# Reviewing a minibinder against a SnoaL-like protein

The surface this binder covers, on a SnoaL-like domain-containing protein from Actinomycetes, is assembled from helices, strands and the loops between them. It is rich in tyrosine and tryptophan, with acidic side chains scattered among the rings and a proline-containing loop contributing nonpolar surface. The binder is a largely helical protein of 89 residues.

Target sequence: MDAASVMEWVGRYERAWRDDDVTAVERLFTPEAHYLRSPYEPPLVGWQAIRDFWSDDTPFTMRAEPVAVAWPVAVVRAEVRYGGDEPQEYRDLWVLRFADDGRVEHFEEWAYWPGRGYTASSPGAADPTTDEG

Starting binder: LREYLLDSMRGYGPRRGVRDKPLMERAADVAERLAKEDPDFAALNRIELGSVAVLAAFRIKREGKEPTDETIEEALREKLEELLRYKAQ

Here is the predicted structure of the unmutated complex.
Amino acid sequence: MDAASVMEWVGRYERAWRDDDVTAVERLFTPEAHYLRSPYEPPLVGWQAIRDFWSDDTPFTMRAEPVAVAWPVAVVRAEVRYGGDEPQEYRDLWVLRFADDGRVEHFEEWAYWPGRGYTASSPGAADPTTDEG
Amino acid sequence: LREYLLDSMRGYGPRRGVRDKPLMERAADVAERLAKEDPDFAALNRIELGSVAVLAAFRIKREGKEPTDETIEEALREKLEELLRYKAQ
């Protein structure tokens, strides 16, 4: 499996996201796939947990490219821009592990967006704020 | 805590976000109350509590439930149970 196959999967993910097609989850992910919304969050495990998360029809544009492919692992860089009610953009790295059938068994997001000062100035896993109110 | 929970739901939401502000505000209020009153929620760190809160909000929107304190608490407890099962593995 090569970079073109990885990007074909990415295209299917994008179409399912754009179409709000929760039925695609079973074609994209293995039955017990781990979906990490960030490196610090507990994973979503399995189709139902991923479907529960799969629920937004906000218009967006996306551009993606493979950064590295060492089968069965790949890293993809994505840039996403939402138009919607609160326009915003973010950049993302997707760390993917594929099963033999071409579905993803591990999906891990590393996302950054403008104006969030977490990583430049904060201790890594430290509480992002000590919120007083 | 409430503002952290709102930021958590908003901060992860841009990629897959639901921008239902009344739902997010009510879910943050209920989660904050449970974190003060319920030992199982009080044991969660802020990242875990934020994850449970955002996933509960997505569940309510996915299922089309009325966002009341009761339905939000039910969803929060379901997501807490899922988290605890994962941690026990």
């Amino acid at each position: 499996m090569d970079a073109a196959s990885v990007m074909e999967w990415v295209g299917r993910y994008e179409r399912a996201w754009r179409d709000d097609d929760v039925t695609a989850v079973e074609r994209l992910f293995t039955p017990e796939a781990h979906y990490l919304r960030s490196p610090y969050e507990p994973p979503l495990v399995g189709w139902q947990a991923i479907r529960d998360f799969w629920s937004d029809d906000t218009p967006f544009t996306m551009r993606a490219e493979p950064v590295a492919v060492a089968w069965p692992v790949a890293v993809v860089r994505a840039e996403v821009r939402y138009g919607g009610d609160e326009p915003q953009e973010y950049r993302d790295l997707w760390v993917l592990r594929f099963a033999d059938d071409g579905r993803v068994e591990h999906f891990e997001e590393w996302a950054y967006w403008p104006g969030r000062g977490y990583t430049a100035s904060s201790p890594g896993a430290a509480d992002p704020t000590t919120d007083e109110g | 805590l409430r503002e952290y929970l709102l930021d958590s739901m908003r901060g992860y939401g841009p990629r897959r976000g639901v921008r239902d502000k009344p739902l997010m505000e009510r879910a943050a209020d209920v989660a904050e109350r449970l974190a003060k009153e319920d030992p199982d929620f009080a044991a969660l760190n802020r990242i875990e509590l934020g994850s449970v809160a955002v996933l509960a909000a997505f569940r309510i929107k996915r299922e089309g439930k009325e966002p009341t304190d009761e339905t939000i608490e039910e969803a929060l407890r379901e997501k807490l149970e899922e988290l605890l099962r994962y941690k026990a593995q």

At the start, a binder loop carrying R15 and R16 lies against the target's W17, F53, W54 and Y90. Binder helix 4 covers the target's Y40, E41, L44 and F53, while helix 5 meets its P42, P43 and D52.

Every structure here is modeled, and every verdict on binding is a prediction from that model, not a measurement. Each round alters the baseline, meaning the best design so far, and all changes are to the binder.

## Round 1: Y12->S

Y12->S, in helix 1, is predicted to improve binding. The tyrosine rests against the target's R37 and E41 and hydrogen-bonds to E41, whereas serine only grazes R37 and W113. Elsewhere, binder Y86 picks up a contact with target V45. Lost contacts do not readily explain a gain, though a smaller residue may let the adjoining loop settle better. S12 enters the baseline.

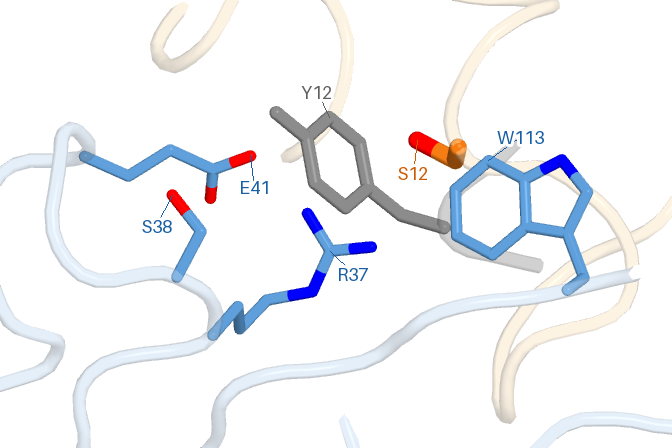
Y12->S near target R37, S38, E41 and W113, with the old side chain in gray, the new one in orange and target residues in blue. Each close-up shows one of several predicted models, with close polar atoms joined by dashes; the text follows the consensus of the predictions, so the two can differ.

## Round 2: E78->Y

With E78->Y in helix 5, computed binding goes up sharply. The glutamate has no lasting contact with the target, and the tyrosine only brushes the target's Q48 and D52. So light a touch seems too little for the gain, and removing a negative charge near the acidic D52 may matter as much as adding the ring. Y78 is carried forward.

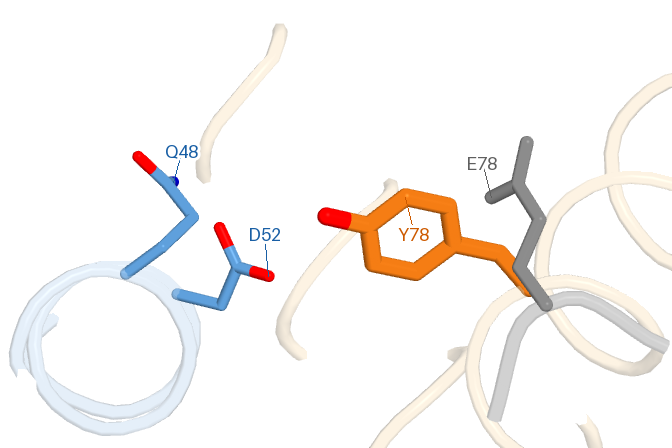
E78->Y beside target Q48 and D52.

## Round 3: R19->E and Y86->V

Together, R19->E in the loop and Y86->V in helix 5 are predicted to destabilize the complex severely. R19 lies against the target's T58 and Y82, and glutamate gives up both contacts. Valine still reaches the target's P43 and V45, as the tyrosine does. The binder also shifts: its G13 backbone gains hydrogen bonds to target Y82 and Y90, while its R16 leaves target W17 and D56. Either change could be responsible, and neither is kept.

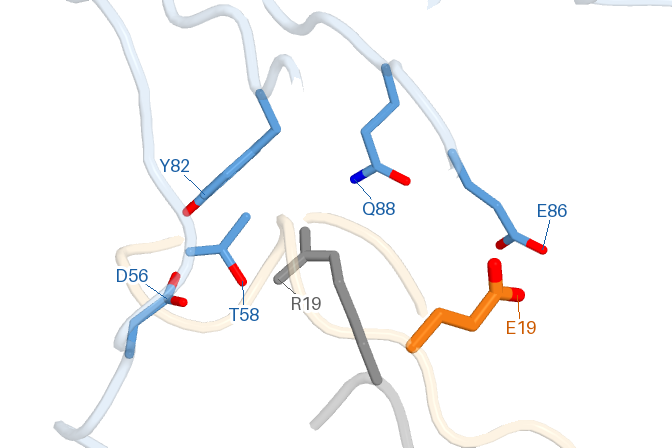
R19->E with target D56, T58, Y82, E86 and Q88.

## Round 4: R15->K

The loop change R15->K leaves computed binding about level. Arginine forms a salt bridge with target E41, hydrogen-bonds to the backbone of R37 and lies against Y90, A111 and W113, though it sits close to R37's positive charge. Lysine finds other target partners, hydrogen-bonding to Y13, touching W17 and W54, and bonding through its backbone to Y82 and Y90. One set of interactions apparently offsets the other. The baseline retains R15.

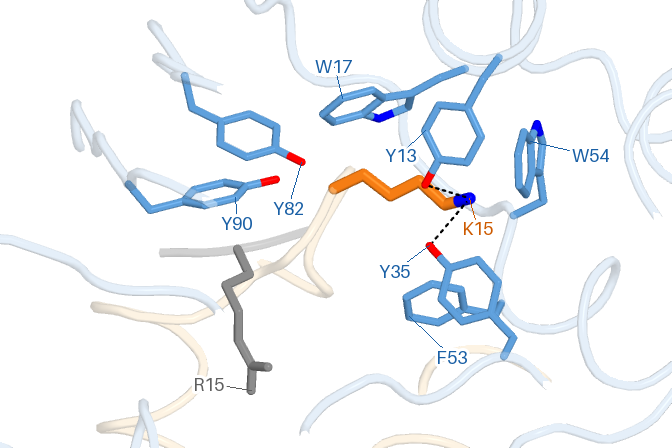
R15->K, with the old binder laid onto the new pose, among target Y13, W17, Y35, F53, W54, Y82 and Y90.

## Round 5: F58->A and R59->Y

Pairing F58->A with R59->Y in helix 4 is predicted to stabilize the complex. Alanine still touches target F53 despite the loss of the ring. Tyrosine lies against target D52 as the arginine does, but without the salt bridge. Binder Y78 gains a hydrogen bond to D52 and binder P14 meets target Y90, although binder E63 now brings a like charge near D52. The helix may seat more comfortably, but neither change can be credited alone. Both join the baseline.

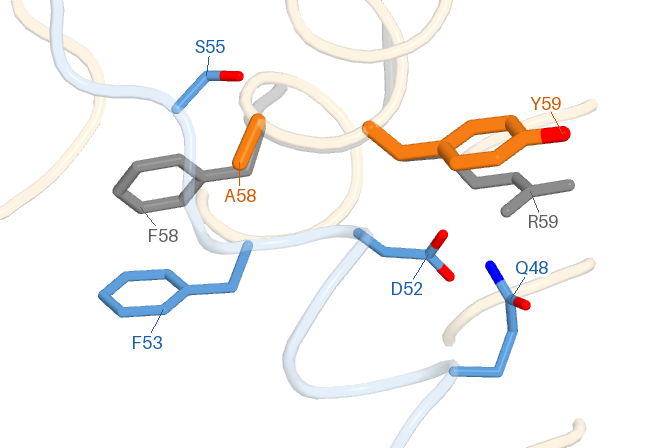
F58->A and R59->Y with target Q48, D52, F53 and S55.

## Round 6: R15->W

Computed binding goes down with R15->W. Tryptophan leans on the target's R37 and F53, giving up the arginine's salt bridge to E41 and its hydrogen bond to the R37 backbone. The binder moves, and although its S12 gains a hydrogen bond to target E109, its P14 loses target Q88, Y90 and W113. Since lysine is tolerated, this position seems to suit a flexible, positive side chain better than a bulky ring. R15 stays.

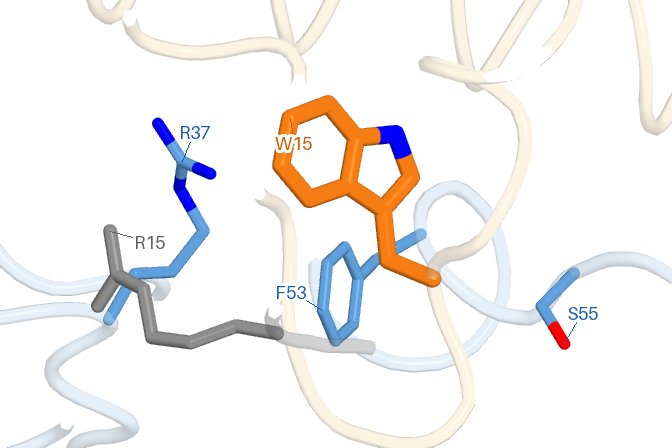
R15->W, with the old binder laid onto the new pose, near target R37, F53 and S55.

## Round 7: V54->I

V54->I, in helix 4, makes no clear difference to computed binding. Both side chains only skim target R37, so the extra carbon appears to find nothing more to cover. The baseline keeps valine.

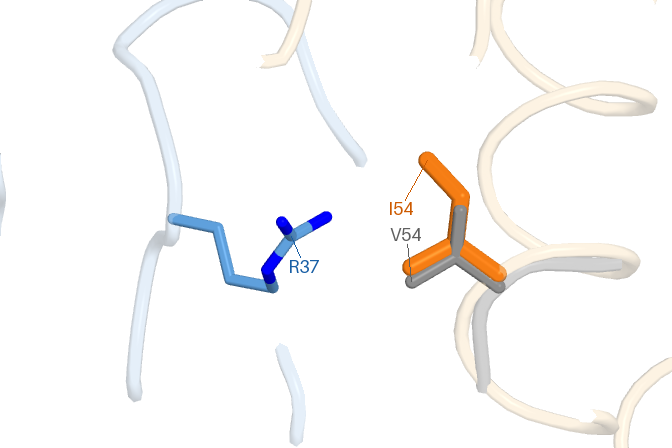
V54->I next to target R37.

## Round 8: Y4->F

Computed binding holds steady after Y4->F in helix 1. Although Y4 touches target P128 in the starting model, neither ring has a persistent target contact here. The hydroxyl therefore seems dispensable, and the change is not adopted.

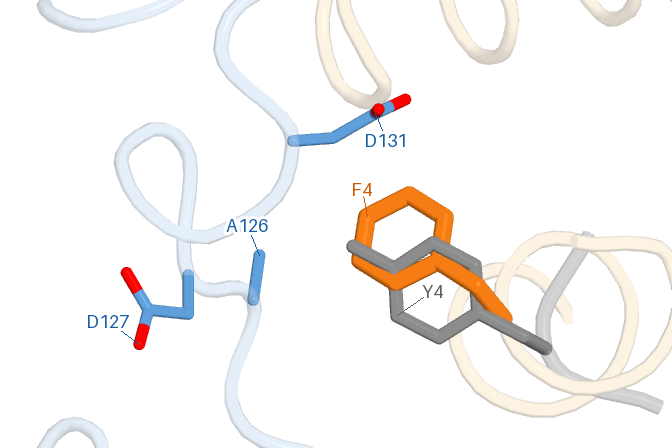
Y4->F with target A126, D127 and D131.

## Round 9: K79->E

The charge reversal K79->E in helix 5 is predicted to impair binding greatly. Lysine lies against target D52 and forms a salt bridge with it. The variant cannot be placed reliably on the target, so its contacts are unknown. A likely cause is the exchange of attraction for repulsion at D52, which already has binder E63 and E82 nearby. K79 remains.

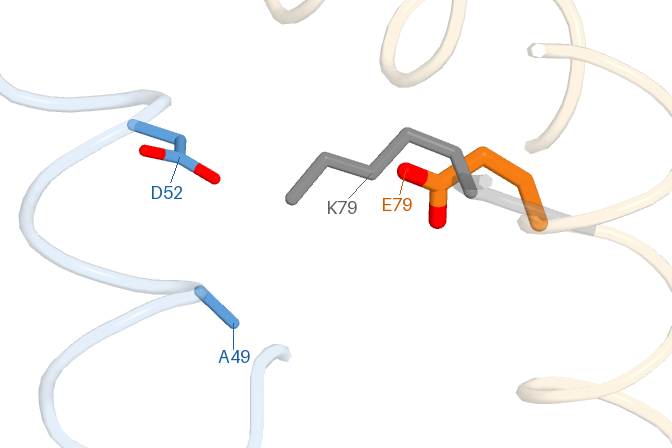
K79->E near target A49 and D52.

## Round 10: R46->I

R46->I, in helix 4, is predicted to leave binding essentially unchanged. Neither residue engages the target consistently, which may explain why trading a charge for a hydrophobic group matters so little. The baseline stands.

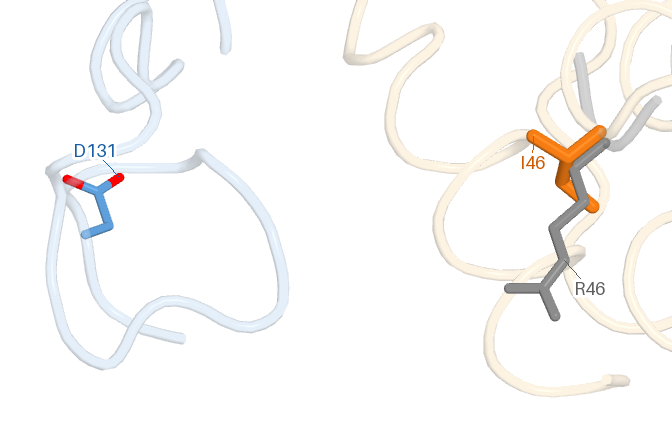
R46->I with target D131.

## Round 11: S12->Q and Y86->R

When S12->Q in helix 1 accompanies Y86->R in helix 5, computed binding drops steeply. In the current baseline, serine hydrogen-bonds to target R37; glutamine loses that bond and only brushes target W113. At binder position 86, a ring resting on target P43 gives way to an arginine that hydrogen-bonds to the P43 backbone and touches V45. This round alone cannot divide the cost between the changes, and both are dropped.

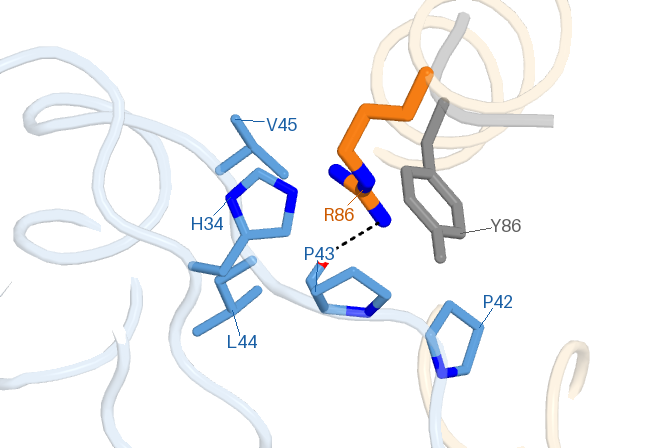
Y86->R with target H34, P42, P43, L44 and V45.

## Round 12: A58->K and E82->K

A58->K in helix 4 and E82->K in helix 5 are jointly predicted to destabilize the complex by a wide margin. In the baseline, A58 touches target F53 and binder E82 sits near the like charge of target D52. No dependable arrangement emerges for the variant. Lysine at 82 might be expected to ease repulsion, while lysine at 58 could crowd a charge against F53, but their effects are not separated. Neither is carried forward.

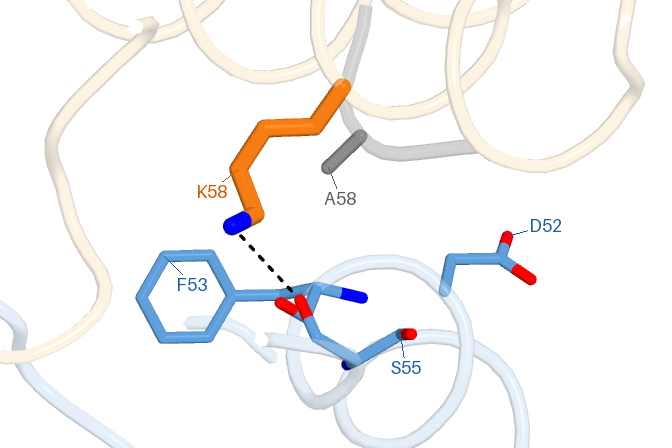
A58->K beside target D52, F53 and S55.

## Round 13: Y86->R

On its own, Y86->R is predicted to impair binding. Arginine touches target V45 in place of the tyrosine's contact with P43. Aromatic rings fit well against proline, and losing that fit plausibly accounts for the decline. The loss is smaller than in round 11, suggesting that S12->Q adds a cost there. The baseline keeps Y86.

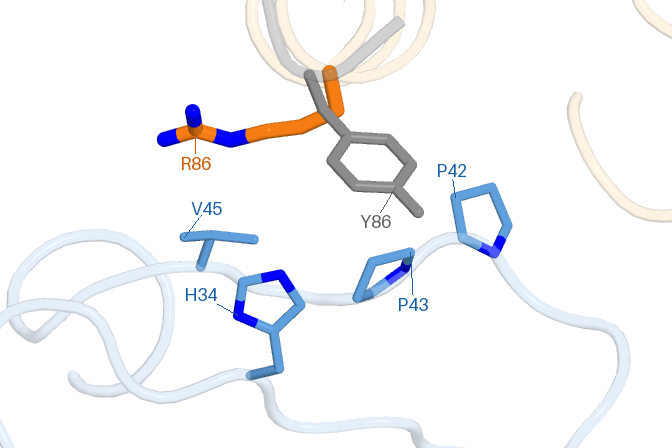
Y86->R near target H34, P42, P43 and V45.

## Round 14: R62->E

R62->E, in helix 4, sends computed binding down. Arginine forms a salt bridge with target D20 and lies against V22 and D52. Glutamate still touches D52 and adds a hydrogen bond to the backbone of target S55, but it places a negative charge beside D20. The new bond apparently cannot repay the lost charge pairing, and R62 is retained.

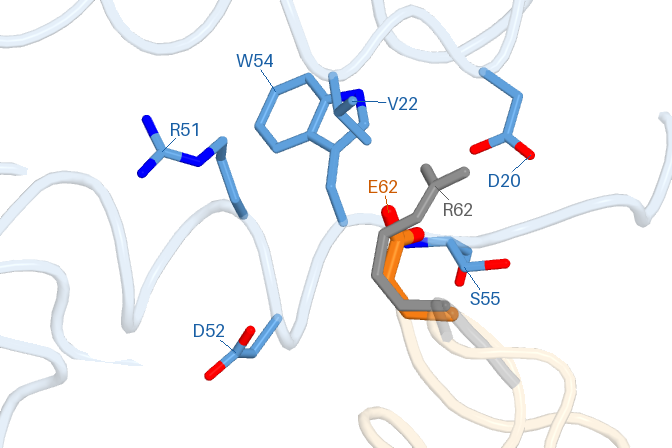
R62->E among target D20, V22, R51, D52, W54 and S55.

## Round 15: Y78->R and E82->I

Combining Y78->R and E82->I in helix 5 is predicted to impair binding heavily. The baseline tyrosine rests on target D52 and hydrogen-bonds to it, while binder E82 holds a like charge close by. The variant has no trustworthy placement from which to read contacts. Both changes look favorable on charge alone, so shape or the tyrosine's specific contact may matter more, though the pair leaves the cause open. Both are discarded.

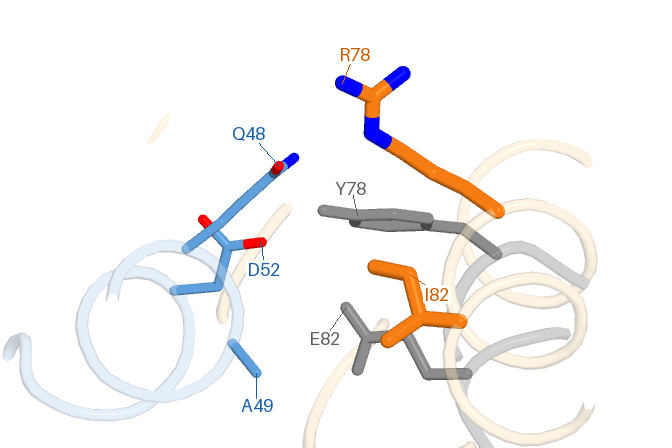
Y78->R and E82->I with target Q48, A49 and D52.

## Round 16: R16->V

With R16->V in the loop, computed binding stays about the same. Arginine lies against the target's W17, F53, W54 and D56, with hydrogen bonds to Y13, the W54 backbone and, through its own backbone, Y90. Valine merely grazes target S55. The binder repositions, losing the P14 contacts while its R10 meets target Y90 and W113 and its S8 backbone bonds to target R37. These gains may compensate, so the result need not mean R16 is idle. It remains in the baseline.

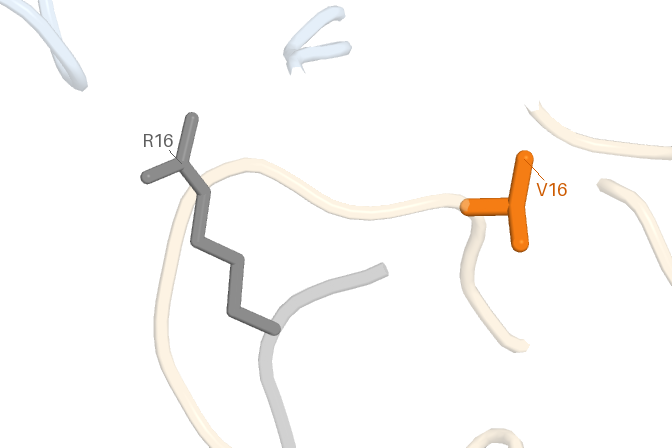
R16->V, with the old binder laid onto the new pose and no target residue close enough to be drawn.

## Round 17: R46->V

R46->V, in helix 4, has little effect on computed binding. Like arginine and isoleucine, valine makes no sustained target contact, consistent with a position outside the working interface. The change is set aside.

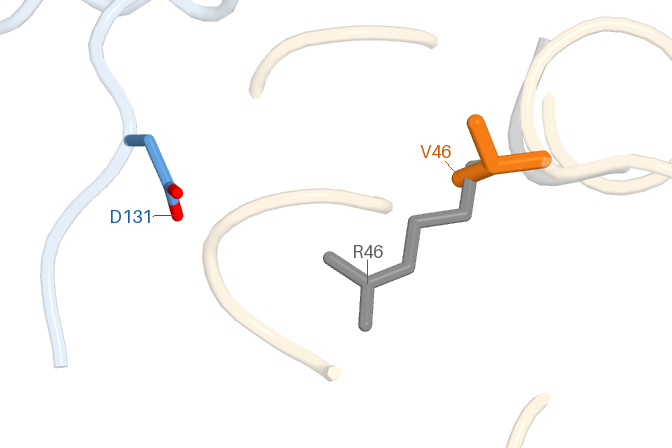
R46->V with target D131.

## Round 18: Y59->F

Y59->F, in helix 4, is predicted to leave the complex about as stable as before. Both rings lie against target D52, suggesting that the hydroxyl contributes little. The baseline keeps tyrosine.

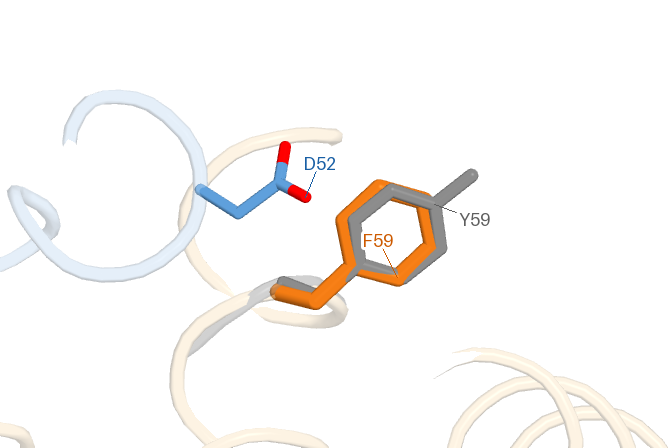
Y59->F beside target D52.

## Round 19: L55->V and Y59->W

Computed binding scarcely moves when L55->V and Y59->W are made together in helix 4. Valine keeps the leucine's contact with target L44 but no longer reaches F53. Tryptophan stays against target D52 and adds a hydrogen bond between their backbones, while binder S51 gains one to target E41. The changes may cancel or may each be neutral. Neither is adopted.

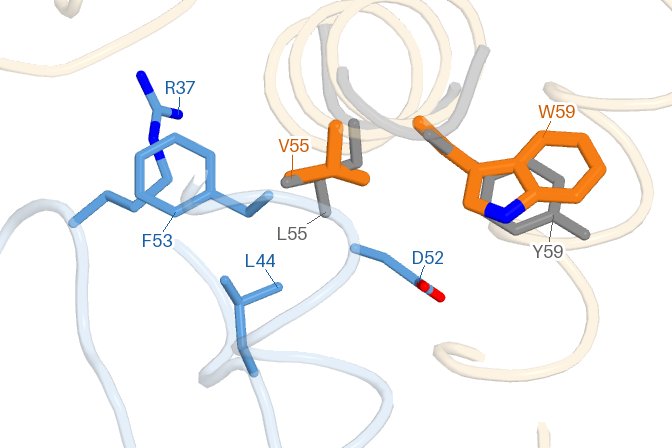
L55->V and Y59->W with target R37, L44, D52 and F53.

## The resulting design: Y12->S, F58->A, R59->Y and E78->Y

The best design overall is the baseline established in round 5, which is predicted to bind far better than the start and has a confidently modeled interface.

Final binder: LREYLLDSMRGSGPRRGVRDKPLMERAADVAERLAKEDPDFAALNRIELGSVAVLAAAYIKREGKEPTDETIEEALRYKLEELLRYKAQ

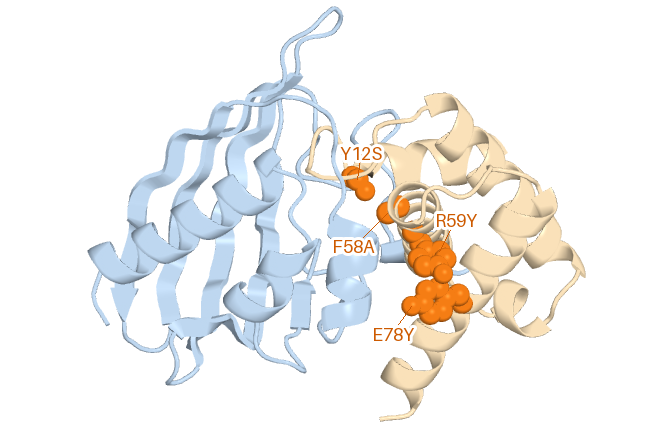
The whole final complex, with the target in pale blue, the binder in pale orange and side chains that differ from the start as orange spheres.

## What this target wants from a binder

The predictions favor surrounding target D52 with a lysine at binder position 79, a tyrosine at 78 and an aromatic ring at 59, where phenylalanine serves as well as tyrosine. Alanine at 58 suits target F53, although its benefit is seen only together with Y59. Arginine at 62 supplies a partner for target D20. Glutamate is disfavored at 62, 78 and 79, yet simply adding positive charge is no remedy: both paired changes that do so near D52 fare much worse.

In and beside the binder loop, the models prefer a small serine at 12 and arginine or lysine over tryptophan at 15. R19 is worth keeping against target T58, Y82 and Q88, though its replacement is never tested alone. R16 makes extensive contacts, but valine is tolerated with a shift in pose.

Along the target's loop from Y40 to L44, binder I47, L55, L83 and Y86 provide largely nonpolar cover, and the predictions favor tyrosine over arginine at 86. The substitutions tried at binder positions 4, 46 and 54 offer no computed gain.